# Reading a Binder Interface: Designs Against NmtR

A lone glutamate near the tail of the target sits at the edge of a mostly greasy surface, giving a binder both an acid to answer and oily side chains to cover. The target is the HTH-type transcriptional regulator NmtR from Bacteroidetes bacterium ADurb.Bin408, and the binder is an 85-residue minibinder. All structures here are models, and whether a mutation helps is computed from the modelled interface, not measured.

Target sequence: MNKNFLDVKRLKEASSKLRVIAHPMRIAIIKLLLDNKKMNVTEIYTALGIEQASASHHLNLLKNKSILVSKRDGKNTIYSLKHNALSQIVECLSKCEEQ

Starting binder sequence: MSEKEEEKLEVMKEFVKPMLEIVTAFMKFKGKRDLSESSKKLYKKMAKRAFKAVLEEARKEGGEDEEEKEELKELEKKLDELLKQ

Predicted complex (target, then binder):
């Protein structure tokens, strides 16, 4: 019996999370949140120069895969990264490129 | 080749594509069009690091015995071979 080994189902689930990160706009959102820590949707779509509906779509995809979290602050929804190994991939790419 | 080995190879392919897509998406975010040889070295370096992060995310707690460590090393080795393509 294969105990304590990597589970193919979990590997496939982790792979699906990678696919959500693999989009230029979603990379940009993650980078913004790395740099600014917390942002509401207006700050995000304004910084990216895209429509609110587009930003909300990408934010929902990232949230559904637990790449970021949201918290209500009055009328605003504040987004931030969920600090895990997957969100750190973009941080690692940014640091390695600078060198 | 056993069914177990074939299944692991399929999982390895599941990681290689998203990793390449992440690096490609990052280069597009930075406004870069072409992958240079330096960018390919960056891709390989980051793919290994991201692969380890994904394995850690997928791994159950308490999986630190010697057999699991050897399997992880073997998977990393196969990832290196796939990335040469």
């Amino acid at each position: 019996m294969n105990k304590n080994f990597l589970d193919v189902k979990r590997l496939k689930e982790a792979s699906s999370k990678l696919r959500v990160i693999a989009h230029p706009m979603r990379i940009a959102i993650i980078k913004l949140l790395l740099d600014n820590k917390k942002m509401n949707v207006t700050e995000i779509y304004t910084a990216l120069g895209i429509e609110q509906a587009s930003a909300s779509h990408h934010l929902n995809l990232l949230k559904n895969k637990s790449i970021l979290v949201s918290k209500r602050d009055g009328k605003n929804t504040i987004y931030s990264l969920k600090h895990n190994a997957l969100s750190q991939i973009v941080e690692c790419l940014s640091k390695c490129e600078e060198q | 080749m056993s069914e177990k080995e074939e299944e692991k190879l399929e999982v390895m392919k599941e990681f290689v594509k998203p990793m390449l897509e992440i690096v490609t998406a990052f280069m597009k975010f930075k406004g870069k069009r072409d992958l240079s040889e330096s960018s390919k070295k960056l891709y390989k370096k980051m793919a290994k690091r991201a692969f380890k992060a994904v394995l850690e995310e997928a791994r159950k707690e308490g999986g630190e015995d010697e057999e699991e460590k050897e399997e992880l090393k073997e998977l990393e080795k196969k990832l290196d071979e796939l990335l040469k393509q």

That glutamate is the target's Glu97. In the starting model, the binder's Lys30 and Lys32 both form salt bridges with it. Binder helix 1 supplies most of the interface, laying Val11, Phe15, Ile22, Phe26 and Phe29 over target residues such as Leu11, Leu18 and Ile27. Binder helix 2 reaches Leu93 and Cys96, and helix 3 touches Phe5 and Leu6. Each step below is compared with the current lead, which at first is this starting design.

## Step 1: Pro18 to Met, Lys30 to Phe, Ala53 to Leu

With these three mutations the binder ranks worse, so the lead stays. In the lead, Pro18 rests against the target's Leu18 and Arg19, Lys30 pairs with Glu97, and Ala53 on helix 2 meets Ala85. The variant's pose is too uncertain to show what replaces these contacts. Phe30 has no charge to offer Glu97, which may contribute.

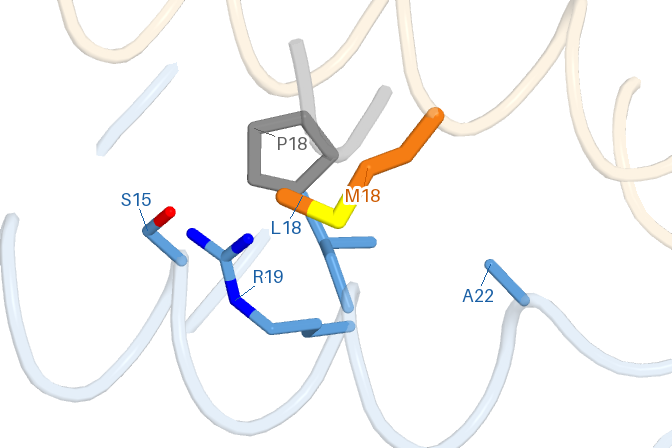
Close-up of binder Pro18 to Met, old side chain gray and new one orange, with target Ser15, Leu18, Arg19 and Ala22 in blue. Throughout, dashed lines are the polar contacts of just the one model drawn; some don't hold up in repeat predictions, and the text doesn't count them.

## Step 2: Glu21 to Gln, Phe29 to Gln, Glu67 to Val

Predicted affinity is lower for this trio, and none of it is kept. The lead's Phe29, on helix 1, covers the target's Ile27, Ala28 and Lys31. Glu21 only grazes Ala22, and Glu67 has no steady contact. The new contacts can't be read reliably, but polar Gln29 is probably a poorer match for Ile27 than an aromatic ring.

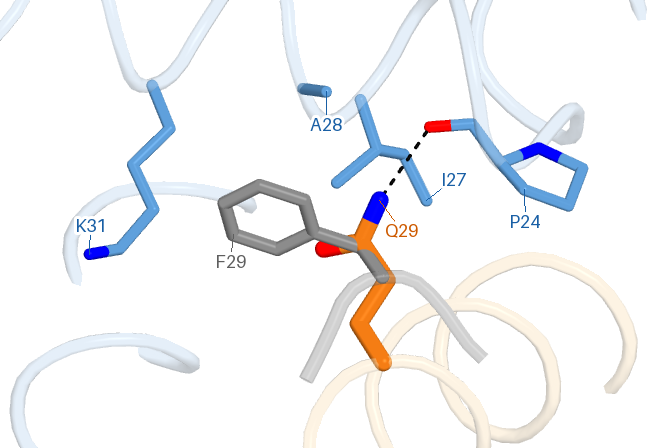
Close-up of binder Phe29 to Gln, with target Pro24, Ile27, Ala28 and Lys31.

## Step 3: Glu21 to Val, Met46 to Tyr

This pair is less likely to bind, by the model, and the lead is unchanged. Met46 sits on helix 2 against the target's Leu93 and Cys96, while Glu21 lies at the margin near Ala22. The variant isn't placed confidently, so the contacts don't settle which mutation matters. Tyrosine's bulk may be hard to fit where methionine sat.

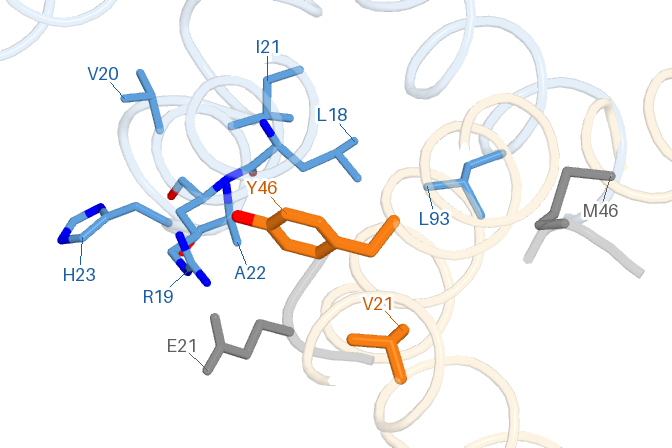
Close-up of binder Met46 to Tyr and Glu21 to Val, the variant laid onto the earlier design's pose, with target residues including Leu18, Ala22 and Leu93.

## Step 4: Glu7 to Pro, Glu14 to Pro, Glu21 to Arg

The model ranks this combination worse, and it is dropped. All three positions are on helix 1. In the lead, Glu7 lies against the target's Val8 and Glu14 forms a salt bridge with Arg19. No trustworthy pose shows the new arrangement. One likely cost is charge: proline cannot pair with Arg19 as glutamate does.

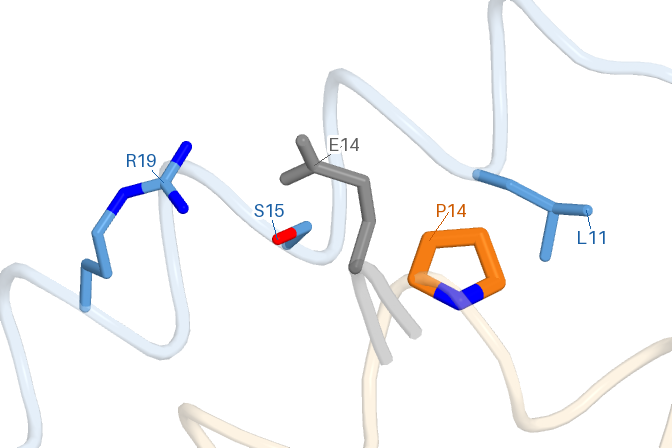
Close-up of binder Glu14 to Pro, with target Leu11, Ser15 and Arg19.

## Step 5: Val11 to Thr, Glu21 to Arg, Arg59 to Glu

Predicted affinity falls again, and the lead holds. Val11 faces the target's Val8 and Leu11 from helix 1. Arg59, on helix 2, has only slight contact with Leu6. The variant's contacts remain unclear. Threonine is more polar than valine, which may suit this greasy pair less well, though the three mutations can't be separated.

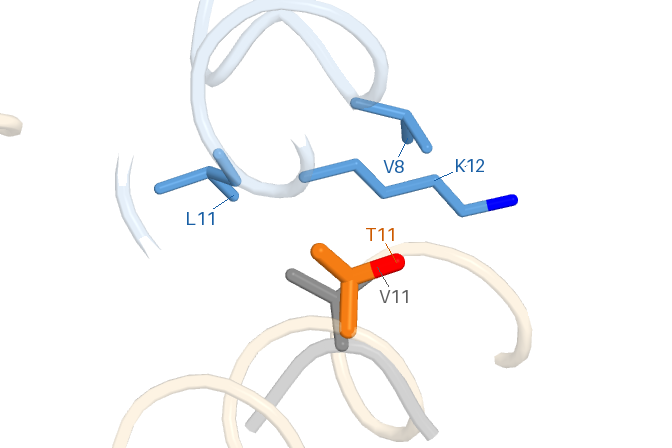
Close-up of binder Val11 to Thr, with target Val8, Leu11 and Lys12.

## Step 6: Glu7 to Lys, Glu21 to Asp, Ile22 to Lys

This set ranks worse than the current lead and goes no further. Ile22 is in the middle of helix 1, against the target's Leu18, Ile21 and Ala22. Its new contacts can't be judged from so uncertain a model. A charged lysine among those nonpolar side chains is a plausible problem.

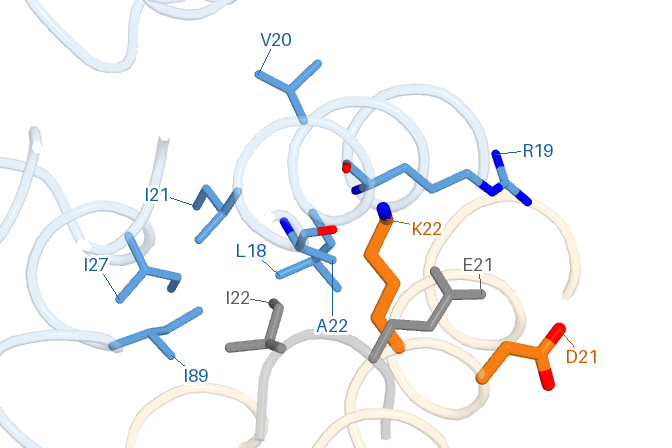
Close-up of binder Ile22 to Lys and Glu21 to Asp, the variant laid onto the earlier design's pose, with target residues including Leu18, Ile21, Ala22 and Ile89.

## Step 7: Ala25 to Arg, Phe26 to Pro, Ala50 to Ser

By the model, this variant is less likely to bind, and the lead is retained. Ala25 nestles against the target's Ala22, His23 and Pro24. Phe26, next along helix 1, spans Ile27, Leu93, Ser94 and Glu97, while Ala50 on helix 2 has a marginal contact with Ile89. The modelled pose is not dependable, but proline lacks the aromatic surface of Phe26, a likely loss.

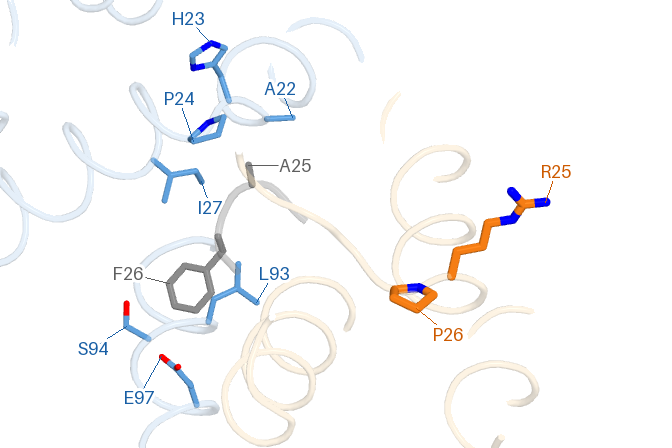
Close-up of binder Phe26 to Pro and Ala25 to Arg, the variant laid onto the earlier design's pose, with target residues including His23, Ile27, Leu93 and Glu97.

## Step 8: Phe26 to Val, Glu68 to Val, Glu71 to Asp

Here too predicted affinity is lower, and the lead stands. Phe26 bridges target helix residues and Glu97; on helix 3, Glu68 touches Phe5 and Glu71 makes slight contact with Phe5 and Leu6. What the new side chains touch is uncertain. Valine is nonpolar but smaller than phenylalanine, so it may cover less of the patch.

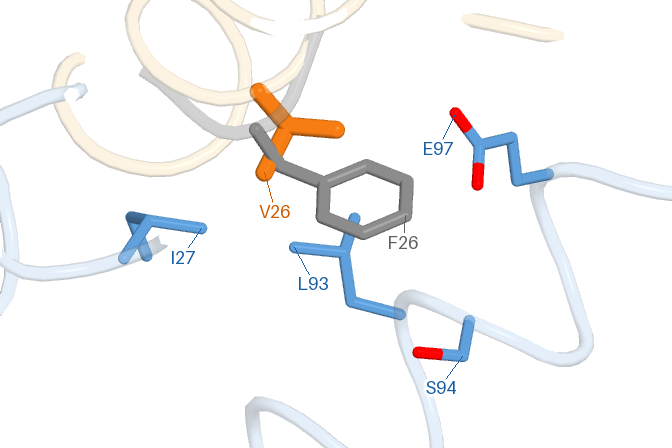
Close-up of binder Phe26 to Val, with target Ile27, Leu93, Ser94 and Glu97.

## Step 9: Phe26 to Tyr, Lys32 to Tyr

This pair ranks better, and both mutations carry forward in a new lead. Tyr26 still covers the target's Ile27 and Leu93, reaches Val90, and adds a hydrogen bond to Glu97, though it loses Ser94. In the loop after helix 1, Tyr32 trades Lys32's salt bridge with Glu97 for a hydrogen bond and close packing. Tyrosine offers both a ring and a polar group, which probably suits a greasy patch edged by an acid. The two effects aren't isolated.

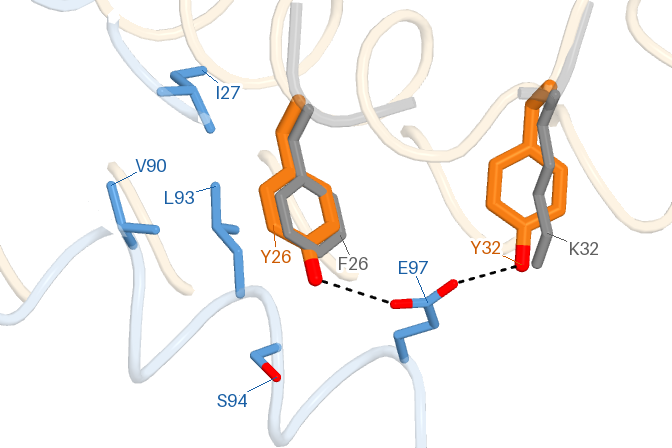
Close-up of binder Phe26 to Tyr and Lys32 to Tyr, with target Ile27, Val90, Leu93, Ser94 and Glu97.

## Step 10: Val11 to Ala, Phe29 to Trp, Arg59 to Val

The trio is more likely to bind, by the model, and all three mutations join the lead. Trp29 keeps Phe29's contacts with the target's Pro24, Ile27, Ala28 and Lys31. Ala11 holds Leu11 and adds Val8. Position 59 has no steady contact before or after. Tryptophan's larger aromatic surface may help, but no single mutation can be credited. Elsewhere, the side chain of the binder's Lys8 gains a hydrogen bond to the backbone of the target's Leu6.

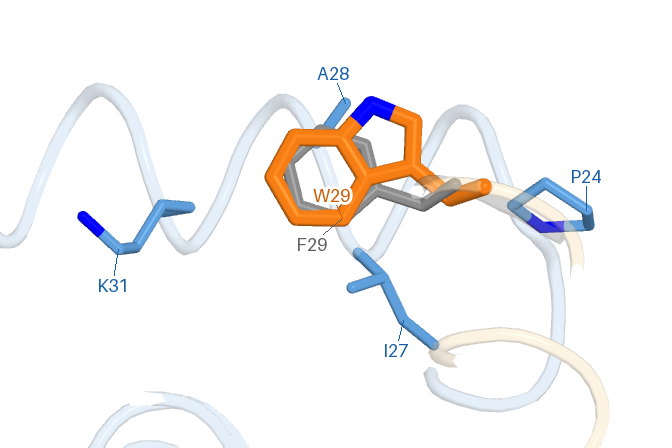
Close-up of binder Phe29 to Trp, with target Pro24, Ile27, Ala28 and Lys31.

## Step 11: Lys8 to Ile, Val23 to Ala

Together these mutations rank far worse, and the lead is kept. Ile8 loses Lys8's hydrogen bond to the backbone of the target's Leu6 and retains only faint contact with Val8. Farther along helix 1, Ala23 gives up Val23's contact with Leu93. Isoleucine has no polar group to replace that bond, and alanine is smaller than valine; either loss could matter.

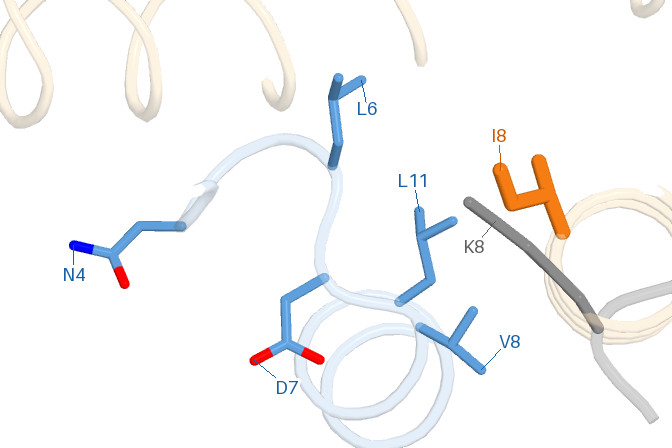
Close-up of binder Lys8 to Ile, with target Asn4, Leu6, Asp7, Val8 and Leu11.

## Step 12: Trp29 to Glu, Lys45 to Val, Glu57 to Val

Predicted affinity is much lower, and none of the three is adopted. Glu29 gains a salt bridge with the target's Lys31 but loses Ile27. On helix 2, Val45 keeps only a trace of Lys45's contact with Cys96, whereas Val57 still meets Ala85. The new ion pair evidently doesn't rescue the set, perhaps because glutamate lacks tryptophan's broad nonpolar surface.

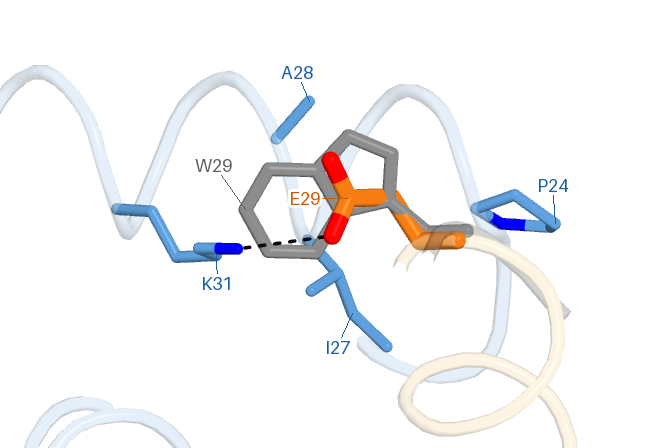
Close-up of binder Trp29 to Glu, with target Pro24, Ile27, Ala28 and Lys31.

## Step 13: Lys30 to Asn, Glu57 to Asp, Glu68 to Arg

This variant ranks worse, leaving the lead as it was. Asn30 gives up Lys30's salt bridge with the target's Glu97. There are gains: the side chain of Asp57 hydrogen-bonds to the backbone of Ala85, and that of Arg68 to the backbone of Lys3, although Arg68 loses Glu68's contact with Asn4. Neutral asparagine can't replace lysine's charge, a likely part of the cost.

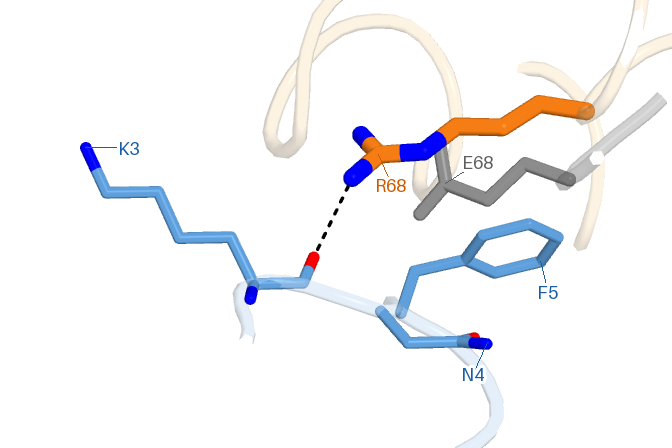
Close-up of binder Glu68 to Arg, the old binder laid onto the new pose, with target Lys3, Asn4 and Phe5.

## Step 14: Lys45 to Arg, Arg49 to His, Val54 to Ile

Predicted affinity is about the same, so the lead doesn't change. All three positions are on helix 2. Arg45 keeps the target's Cys96 and adds a side-chain hydrogen bond to its backbone, His49 still touches Cys96, and Ile54 adds Phe5 to Val54's contact with Ile89. The binder's Lys28 loses Pro24. The contacts don't explain why the extra ones bring no gain.

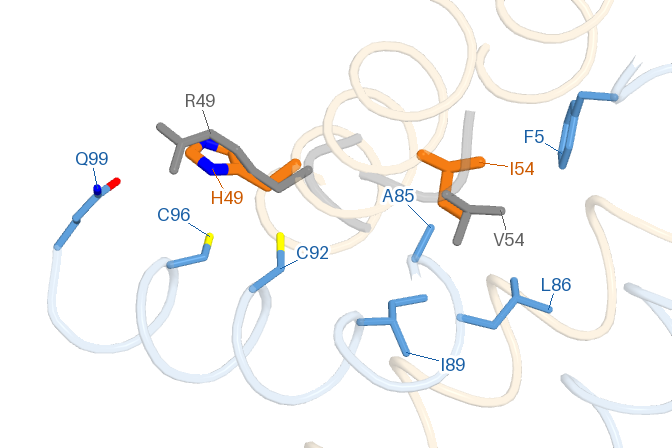
Close-up of binder Arg49 to His and Val54 to Ile, with target residues including Phe5, Ile89, Cys92 and Cys96.

## Step 15: Pro18 to Glu, Ile22 to Val, Glu61 to Gln

The model ranks this set better, and all three mutations enter the lead. Glu18 keeps Pro18's contacts with the target's Ser15, Leu18 and Arg19 and adds a salt bridge with Arg19. Val22 holds Leu18, Ile21 and Ala22 but releases Ile89. On helix 2, Gln61 newly touches Asn2. The opposite charges of Glu18 and Arg19 offer a plausible reason, though the set was tested only as a whole.

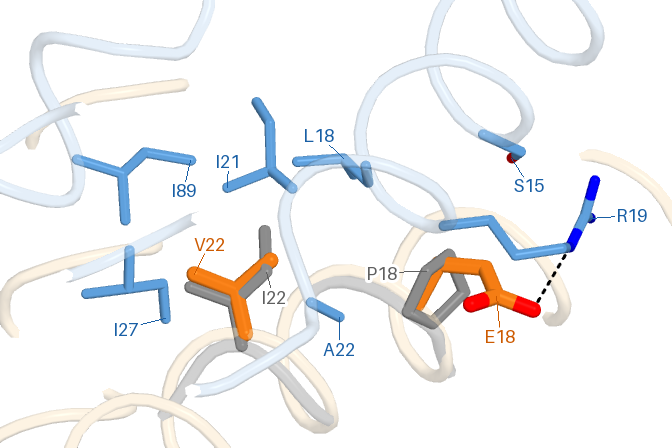
Close-up of binder Ile22 to Val and Pro18 to Glu, with target residues including Ser15, Leu18, Arg19, Ile21 and Ile89.

## Step 16: Glu7 to Tyr, Tyr32 to His, Arg49 to Met

These mutations make the binder less likely to bind, by the model, and the lead remains. Tyr7 still touches the target's Val8 and Lys12 but loses Glu7's salt bridge with Lys12. His32 keeps the hydrogen bond to Glu97 without Tyr32's packing, while Met49 retains Cys92 and Cys96. Losing the negative charge opposite Lys12 is one likely cost.

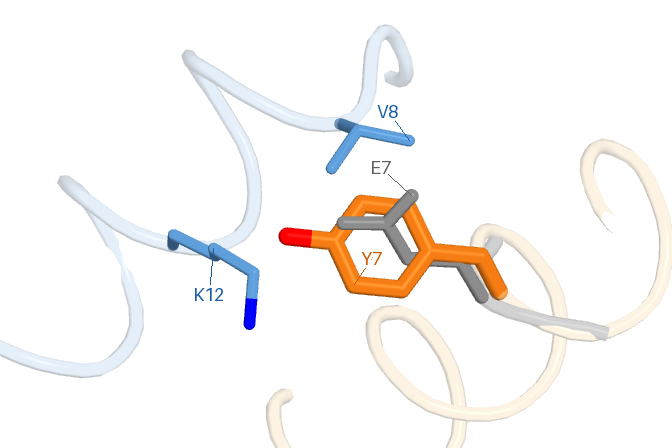
Close-up of binder Glu7 to Tyr, with target Val8 and Lys12.

## The best design

The best design overall is the lead set in step 15, and it ranks far better than the starting binder. It carries Ala11, Glu18, Val22, Tyr26, Trp29, Tyr32, Val59 and Gln61.

Final binder sequence: MSEKEEEKLEAMKEFVKEMLEVVTAYMKWKGYRDLSESSKKLYKKMAKRAFKAVLEEAVKQGGEDEEEKEELKELEKKLDELLKQ

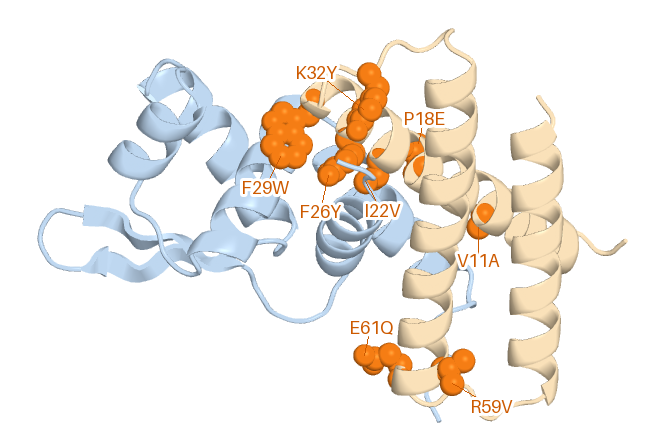
The whole final complex, target pale blue and binder pale orange, with side chains that differ from the start as orange spheres.

## What this target wants from a binder

The predictions favor a helix 1 that is greasy where it meets the target's core patch and charged where it meets the rim. Aromatics look best at binder positions 26 and 29: Tyr26 and Trp29 arrive in improved sets, while proline or valine at 26, and glutamine or glutamate at 29, appear only in worse ones. Position 22 appears to want a nonpolar side chain; valine is accepted, whereas lysine sits in a losing set.

Around the rim, charge should oppose charge. Glu7 faces the target's Lys12, Glu14 and Glu18 face Arg19, and Lys30 faces Glu97. Every replacement tried at 7, 14 and 30 comes in a lower-ranked set. Tyr32 adds to the grip on Glu97, and Lys8 is worth keeping for its bond to the backbone of Leu6.

Helix 2 is a supporting surface, where Lys45, Met46 and Arg49 cover Leu93, Cys92 and Cys96. Arginine at 45 and histidine at 49 are tolerated together, with no gain.

What to avoid, then, is a neutral side chain where an ion pair exists, a polar or small one beneath the aromatics, and proline at 7, 14 or 26. Because the mutations were always tested in groups, these are leanings for each position, not proofs.